# A minibinder against sarcosine oxidase subunit gamma

The target was sarcosine oxidase subunit gamma from unclassified Pelagibacteraceae.

Target sequence: MRDVIRSNDVEIKSSLFQQIIIRGNGDSEFNNTINKLFKLLPPIDNLRIVSNDHNILSKLSYDQWNLLFYKETSDLKITQYIEKLNKTAAILATNYSDAQVFFEIRGQNTFKTLNKLTHFDFREKSFKSMTAAQTLLARIDCTIFKFEDHLLLSCNRSFSDYLEDRLIDAVNF

Starting binder: MTDMEELEELVDRLPEKADFKELRLDRDSDGNPYVNAYYYARDENGNRRLVGRQYFADDPEDMAALRALAQ

A model of the two together, with the target as the first chain:
Amino acid sequence: MRDVIRSNDVEIKSSLFQQIIIRGNGDSEFNNTINKLFKLLPPIDNLRIVSNDHNILSKLSYDQWNLLFYKETSDLKITQYIEKLNKTAAILATNYSDAQVFFEIRGQNTFKTLNKLTHFDFREKSFKSMTAAQTLLARIDCTIFKFEDHLLLSCNRSFSDYLEDRLIDAVNF
Amino acid sequence: MTDMEELEELVDRLPEKADFKELRLDRDSDGNPYVNAYYYARDENGNRRLVGRQYFADDPEDMAALRALAQ
């Protein structure tokens, strides 16, 4: 999907986010290092999301945070961030760019459309903004990032064409 | 007033409208006080998002931002 798909009050756009995986223990030095580099303090609770104008930072497991870049960032700059992060002994940072494809989904019929592919409950009572969930859509392992006005869905790049086709079918039918 | 006392006063005055998940006063390795804060702010489109930030007492830019939040 190179372009935006827009139908039935749903808009879907695919993207490749640059991405760093950051492993660590969430102690003071971990937090200070990340805040110094990104002006963003890592979330404490699993499946929580913090963001600013430049980055999305999510805690996806006990010892793993995922850092996404909203704005295009050079490969050199990504390498430099990883080198700076890895100077802290308790941090292991890895370039995970291009391992996953992301779908940005907006519009009034977003939940109804996605519920053709999954039984997941997207409503605010069950799935709050600024949180993430890991579930199946069209039988593909996906991570869902919920924001106030849109969702991001991610899946392994190897399944991205299949998931895209299922999303197009769901929007149209 | 010490830097820690100012941070404590500002933290006490932070508006309730922000849903703070954690406000934790601490000291860095040099003993300088700072606060860890999580709060909702609006982006360019008016949408609320959760921000996490550290504010260091010895950083004038951080303190100006924190004072603005406490108003």

Every structure and outcome here was predicted by computation, and none was measured.

## The binder's strands, from target Leu41 to Arg48

The first variant, Asn36Gln/Gly46Ala, was a large predicted loss against the starting design, which remained the parent. Binder Asn36 had rested against target Leu41, and binder Gly46 had grazed target Glu148. The variant could not be placed reliably on the target, so there were no new contacts to show which edit was responsible.

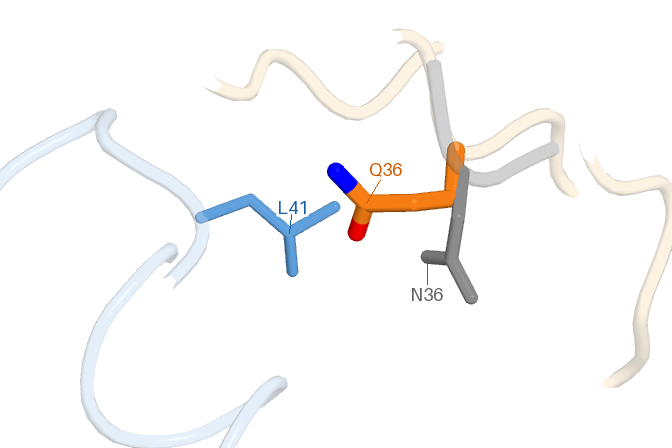
Asn36Gln laid onto the parent's pose beside target Leu41, with the old side chain gray, the new one orange and the target blue. In every panel, a dashed line is a polar contact in that particular model; the description keeps to bonds found in a majority of the models.

With Lys21Glu, computed binding went up. Binder Lys21 had held a positive charge near target Arg48, whereas glutamate formed a salt bridge with it. Turning repulsion into attraction probably explained the gain, and this variant became the parent.

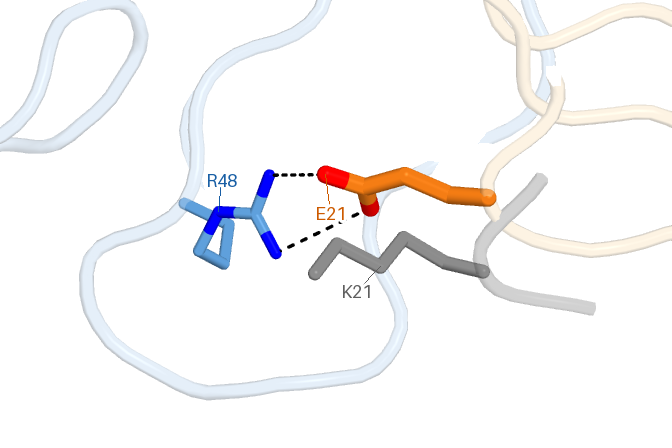
Lys21Glu beside target Arg48.

Leu50Tyr/Phe56Glu was favored by the calculation and carried forward. Binder Tyr50 kept leucine's contacts with target Val50 and Met130 and its backbone hydrogen bond with target Ser51, while also reaching target Arg48. Binder Phe56 had only brushed target Asn32, but Glu56 hydrogen-bonded to it and paired with target Lys36.

Elsewhere, binder Tyr40 gained a hydrogen bond to target Arg48 and binder Asp59 a salt bridge to target Lys39, while binder Gln54 stopped packing against target Asn32. Broader packing and better charge pairing could both have helped.

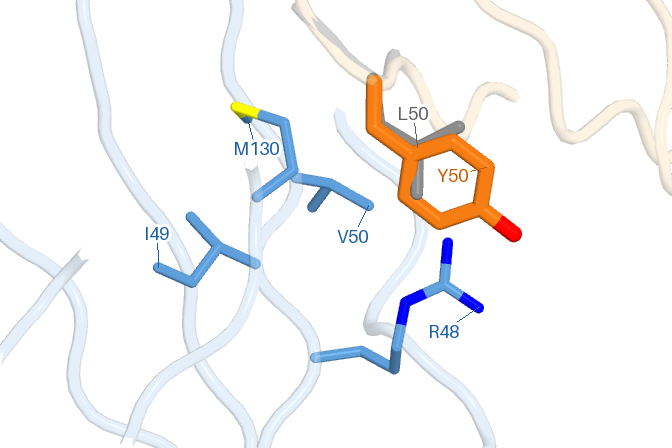
Leu50Tyr among target Arg48, Ile49, Val50 and Met130.

Glu22Tyr/Gln54Arg gave a predicted gain and became the parent. Binder Glu22 had skimmed target Ile44, and Tyr22 found no lasting partner. Binder Arg54 kept glutamine's hydrogen bonds to target Asn32 and Asn35 and extended its packing from Asn35 to Asn32 and Leu41, although binder Glu56 lost its bond to Asn32. The longer side chain may have contributed, but the edits were not tested separately.

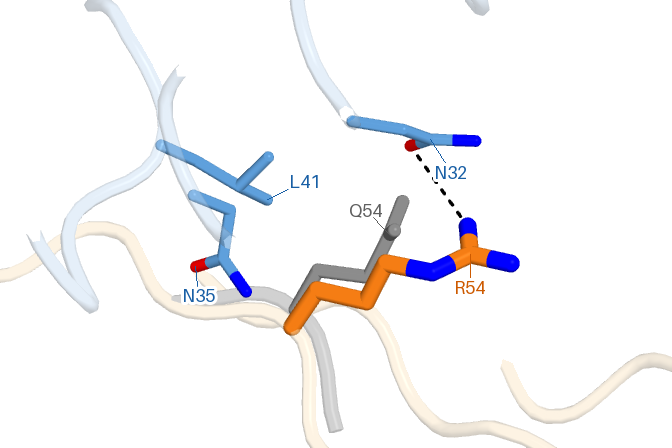
Gln54Arg with target Asn32, Asn35 and Leu41.

## Around target Arg48 and Glu148

Tyr40Arg sent computed binding down and was dropped. Binder Tyr40's hydrogen bond to target Arg48 gave way to a close approach of positive charges, the likely cause. Binder Arg42 also lost its salt bridge to target Glu148, and extra packing by binder Arg48 and Arg49 did not compensate.

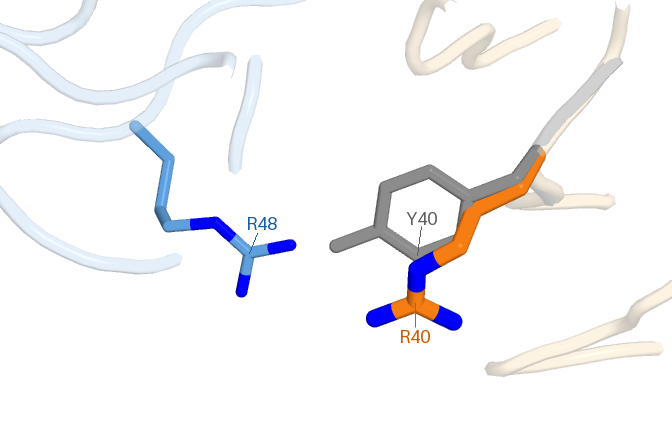
Tyr40Arg beside target Arg48.

Arg48Glu/Tyr50Glu was strongly disfavored by the calculation. In the parent, binder Arg48 made a backbone hydrogen bond to target Glu148, and binder Tyr50 lay against target Arg48, Val50 and Met130. No dependable complex emerged for the variant, and the parent stood.

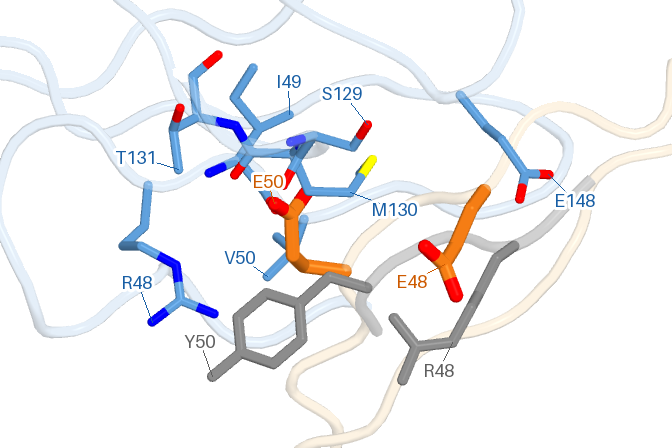
Arg48Glu/Tyr50Glu laid onto the parent's pose, with target Arg48, Ile49, Val50, Ser129, Met130, Thr131 and Glu148.

Tyr50Glu alone produced a large predicted loss, again without a trustworthy binding arrangement. This edit was therefore sufficient for a loss like the previous one. Although target Arg48 offered a positive charge nearby, glutamate was presumably a poor cover for nonpolar target Val50 and Met130, which both leucine and tyrosine had contacted.

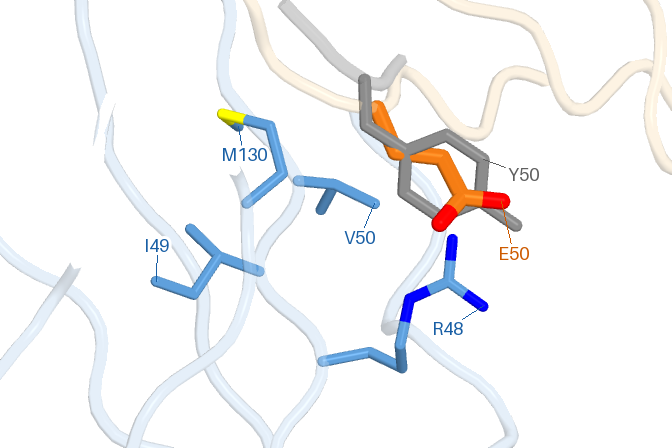
Tyr50Glu laid onto the parent's pose, with target Arg48, Ile49, Val50 and Met130.

Arg42Met left computed binding about level and was not kept. Binder Arg42's salt bridge to target Glu148 disappeared, and methionine made no persistent contact in its place. The bridge apparently added little, as is common when water competes for charged groups.

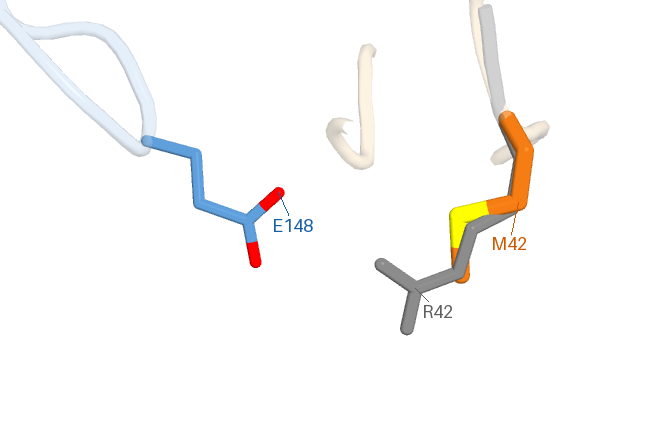
Arg42Met near target Glu148.

## The target's Asn32 helix and Leu41 loop

Computed binding went down sharply with Tyr38Arg/Arg53Glu. Binder Arg38 kept tyrosine's hydrogen bond to the backbone of target Pro42 and its packing with target Leu41 and Ile44, but no longer packed against Pro42 or Val50. Binder Arg53 had leaned on target Lys39, whereas Glu53 only grazed target Asn35, Lys39 and Leu41. Binder Arg54 also lost its hydrogen bond to target Asn32. Thinner packing at either edited site could have caused the drop.

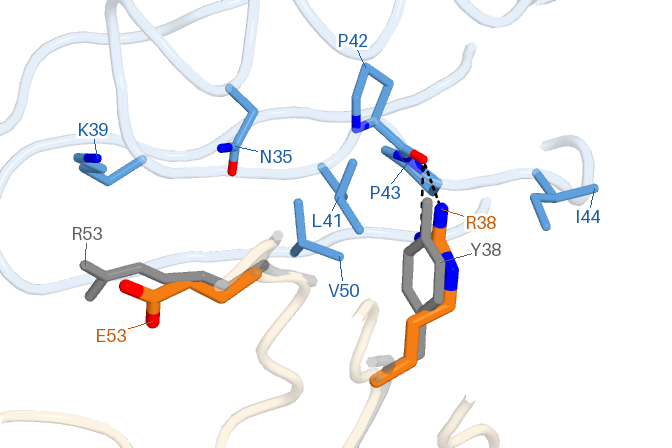
Tyr38Arg/Arg53Glu with target Asn35, Lys39, Leu41, Pro42, Pro43, Ile44 and Val50.

Arg54Gly made no appreciable difference to computed binding, so the parent stayed. Glycine retained the backbone hydrogen bond to target Asn35 but gave up arginine's other contacts with target Asn32, Asn35 and Leu41. Those contacts thus seemed dispensable, which weakened them as an explanation for the earlier Glu22Tyr/Gln54Arg gain.

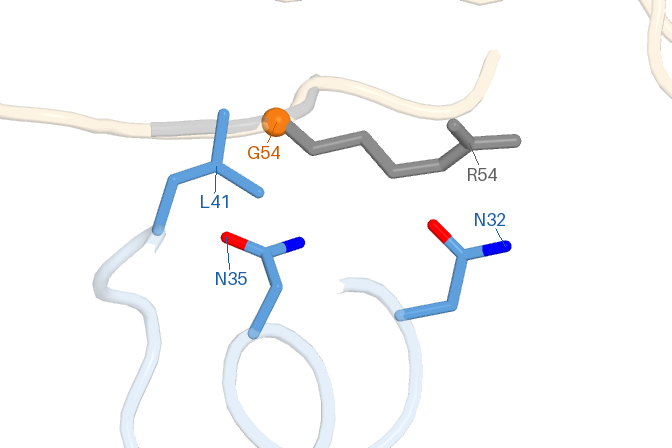
Arg54Gly with target Asn32, Asn35 and Leu41.

Arg53Asp was heavily disfavored by the calculation. An acid might have been expected to suit target Lys39, but aspartate formed no salt bridge, lost arginine's packing there and merely brushed target Leu41. Binder Asp59 also lost its bridge to Lys39, and binder Arg54 its packing with target Asn32 and backbone bond to target Asn35. Arginine's long side chain may have supported this whole stretch, outweighing the charge repulsion.

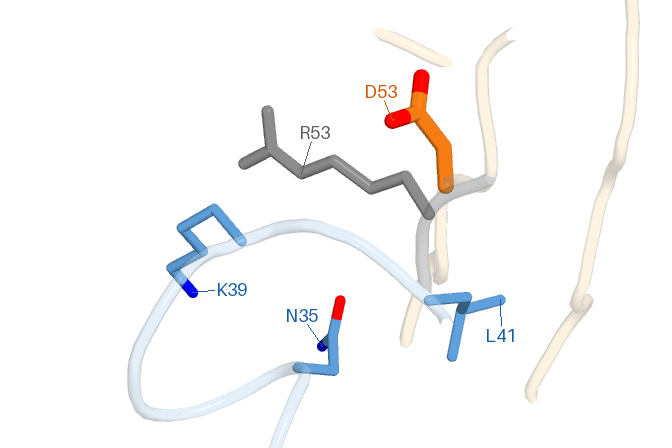
Arg53Asp with target Asn35, Lys39 and Leu41.

## Polar contacts and the nonpolar patch around target Val50

Asn47Met was neutral in the calculation and was not adopted. Binder Asn47's hydrogen bond to target Asp149 was exchanged for wider packing across target Phe147, Asp149 and His150. Touching more of this loop brought no evident benefit.

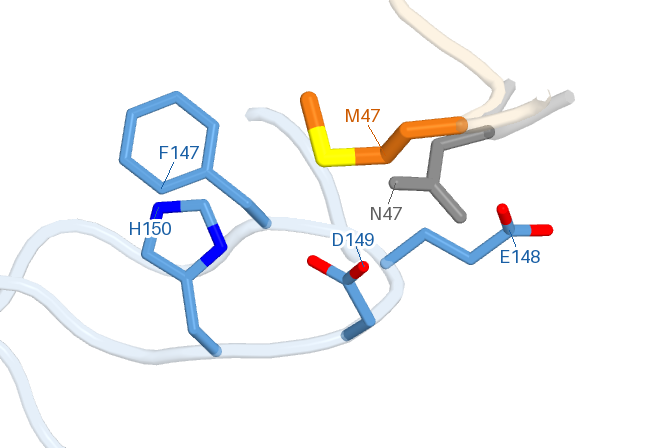
Asn47Met with target Phe147, Glu148, Asp149 and His150.

A large predicted loss followed Glu21Tyr/Asp59Tyr. The edits removed the salt bridges from binder Glu21 to target Arg48 and from binder Asp59 to target Lys39. Binder Tyr21 hardly reached target Asp45, and Tyr59 held no stable contact. Binder Glu61 replaced Asp62 as a partner for target Lys39, and binder Glu56 bridged to target Lys36, without rescuing the variant. Lost charge pairing was a plausible cause, though each edit's share was unknown.

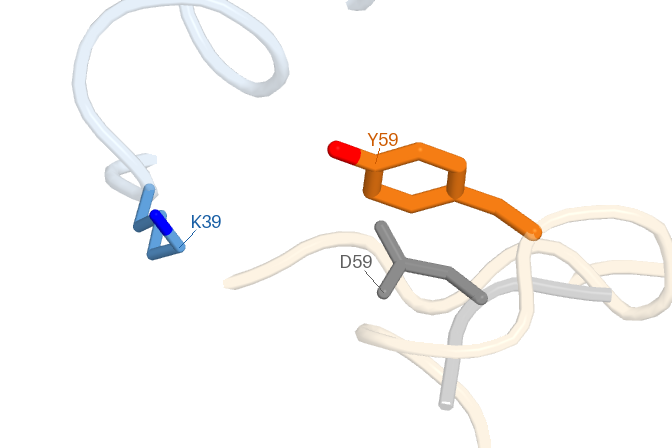
Asp59Tyr near target Lys39.

Tyr38Ile/Glu44Gln drove computed binding far down, leaving no reliable placement on the target. Binder Glu44 had lacked a steady partner, while binder Tyr38 had covered target Leu41, Pro42, Ile44 and Val50. Suspicion therefore fell on isoleucine, which is shorter and has no hydroxyl to offer the Pro42 backbone, but that edit was not isolated.

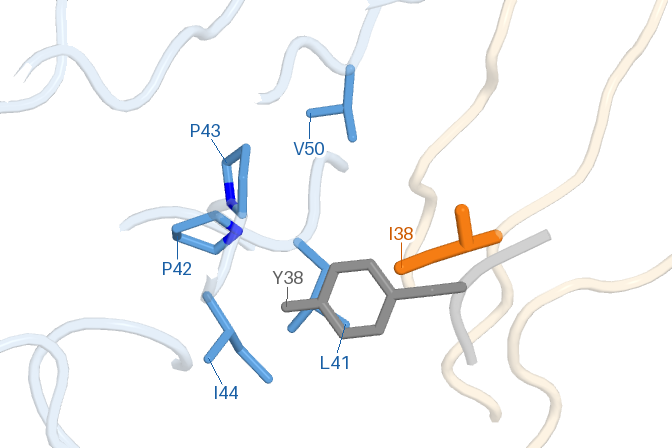
Tyr38Ile with target Leu41, Pro42, Pro43, Ile44 and Val50.

With Asn47Ala, computed binding was essentially unchanged, and the parent was retained. Alanine still touched target Asp149 but could not make asparagine's hydrogen bond. Together with the methionine variant, this suggested a tolerant position.

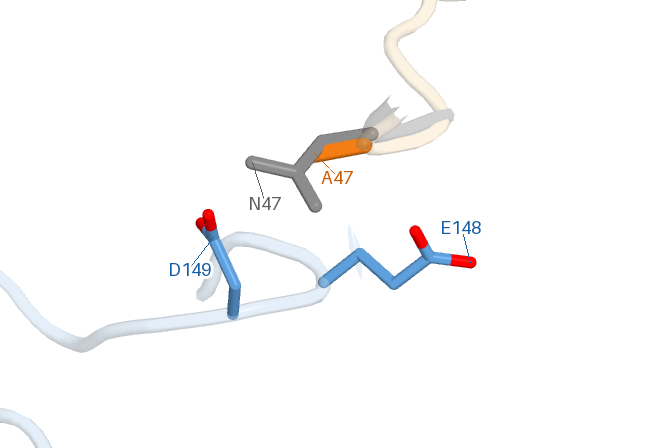
Asn47Ala beside target Glu148 and Asp149.

The calculation strongly disfavored Tyr38Trp/Tyr50Trp. Both binder tyrosines had packed against target Val50 and its neighbors, and the variant yielded no convincing complex. The larger rings may not have fitted, though no contacts were available to confirm this or to separate the edits.

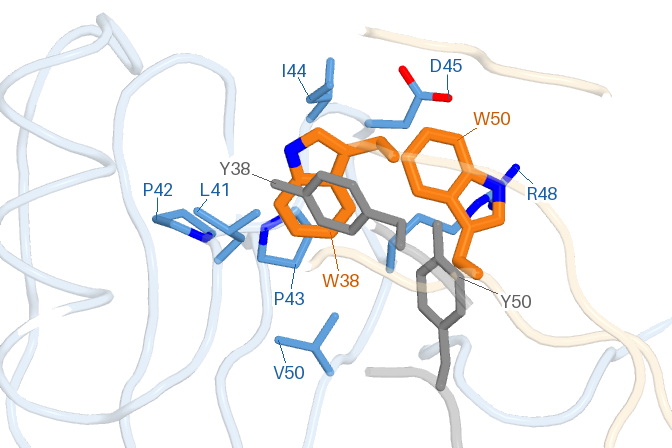
Tyr38Trp/Tyr50Trp with target Leu41, Pro42, Pro43, Ile44, Asp45, Arg48 and Val50.

Arg42Ile/Arg53His came out as a predicted loss. Binder Ile42 gave up the salt bridge to target Glu148. Binder His53 kept the packing against target Lys39 and added hydrogen bonds to its backbone and to target Asn35. The neutral Arg42Met result pointed toward histidine as the cause, but its contacts did not explain a loss, and isoleucine could have had its own cost.

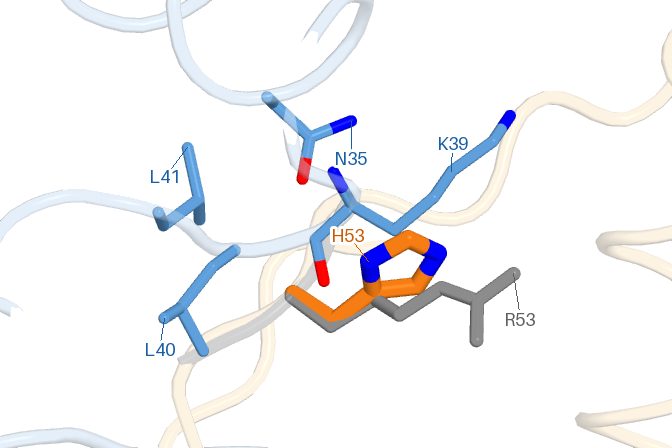
Arg53His with target Asn35, Lys39, Leu40 and Leu41.

## The whole interface

The best design carried Lys21Glu/Glu22Tyr/Leu50Tyr/Gln54Arg/Phe56Glu. It was a large predicted gain over the start, with a confidently modelled interface.

Final binder: MTDMEELEELVDRLPEKADFEYLRLDRDSDGNPYVNAYYYARDENGNRRYVGRRYEADDPEDMAALRALAQ

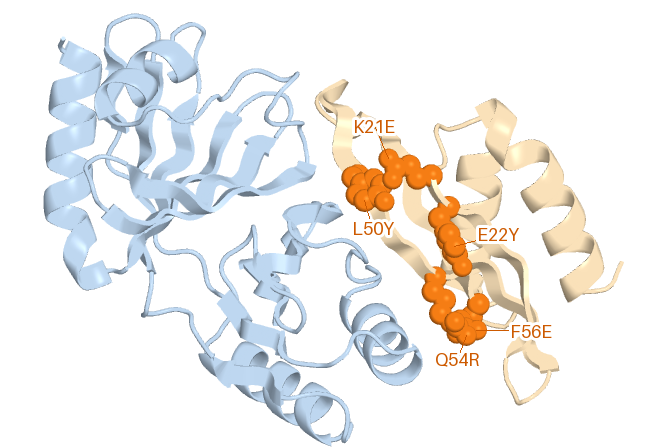
The final complex, with the target pale blue, the binder pale orange and side chains that differ from the start as orange spheres.

The predictions favored a binder strand that made backbone hydrogen bonds from positions 50 and 52 to target Ser51 and Leu41, with tyrosines covering the adjacent nonpolar surface. Binder Tyr38 spanned target Leu41, Pro42, Ile44 and Val50, and binder Tyr50 spanned target Arg48, Val50 and Met130. Every variant replacing either tyrosine lost heavily, although position 38 was never edited alone.

Around target Arg48, the calculation preferred an acid at binder position 21 and a hydrogen-bonding tyrosine at 40. At target Lys39, it preferred the long side chain of binder Arg53, with binder Asp59 and Asp62 supplying opposite charges. Binder positions 42, 47 and 54 each tolerated losing side-chain contacts.

The predictions argued against positive charge at binder positions 21 and 40, against acids at 50 and 53 despite the basic target residues nearby, and against enlarging both Tyr38 and Tyr50 to tryptophan.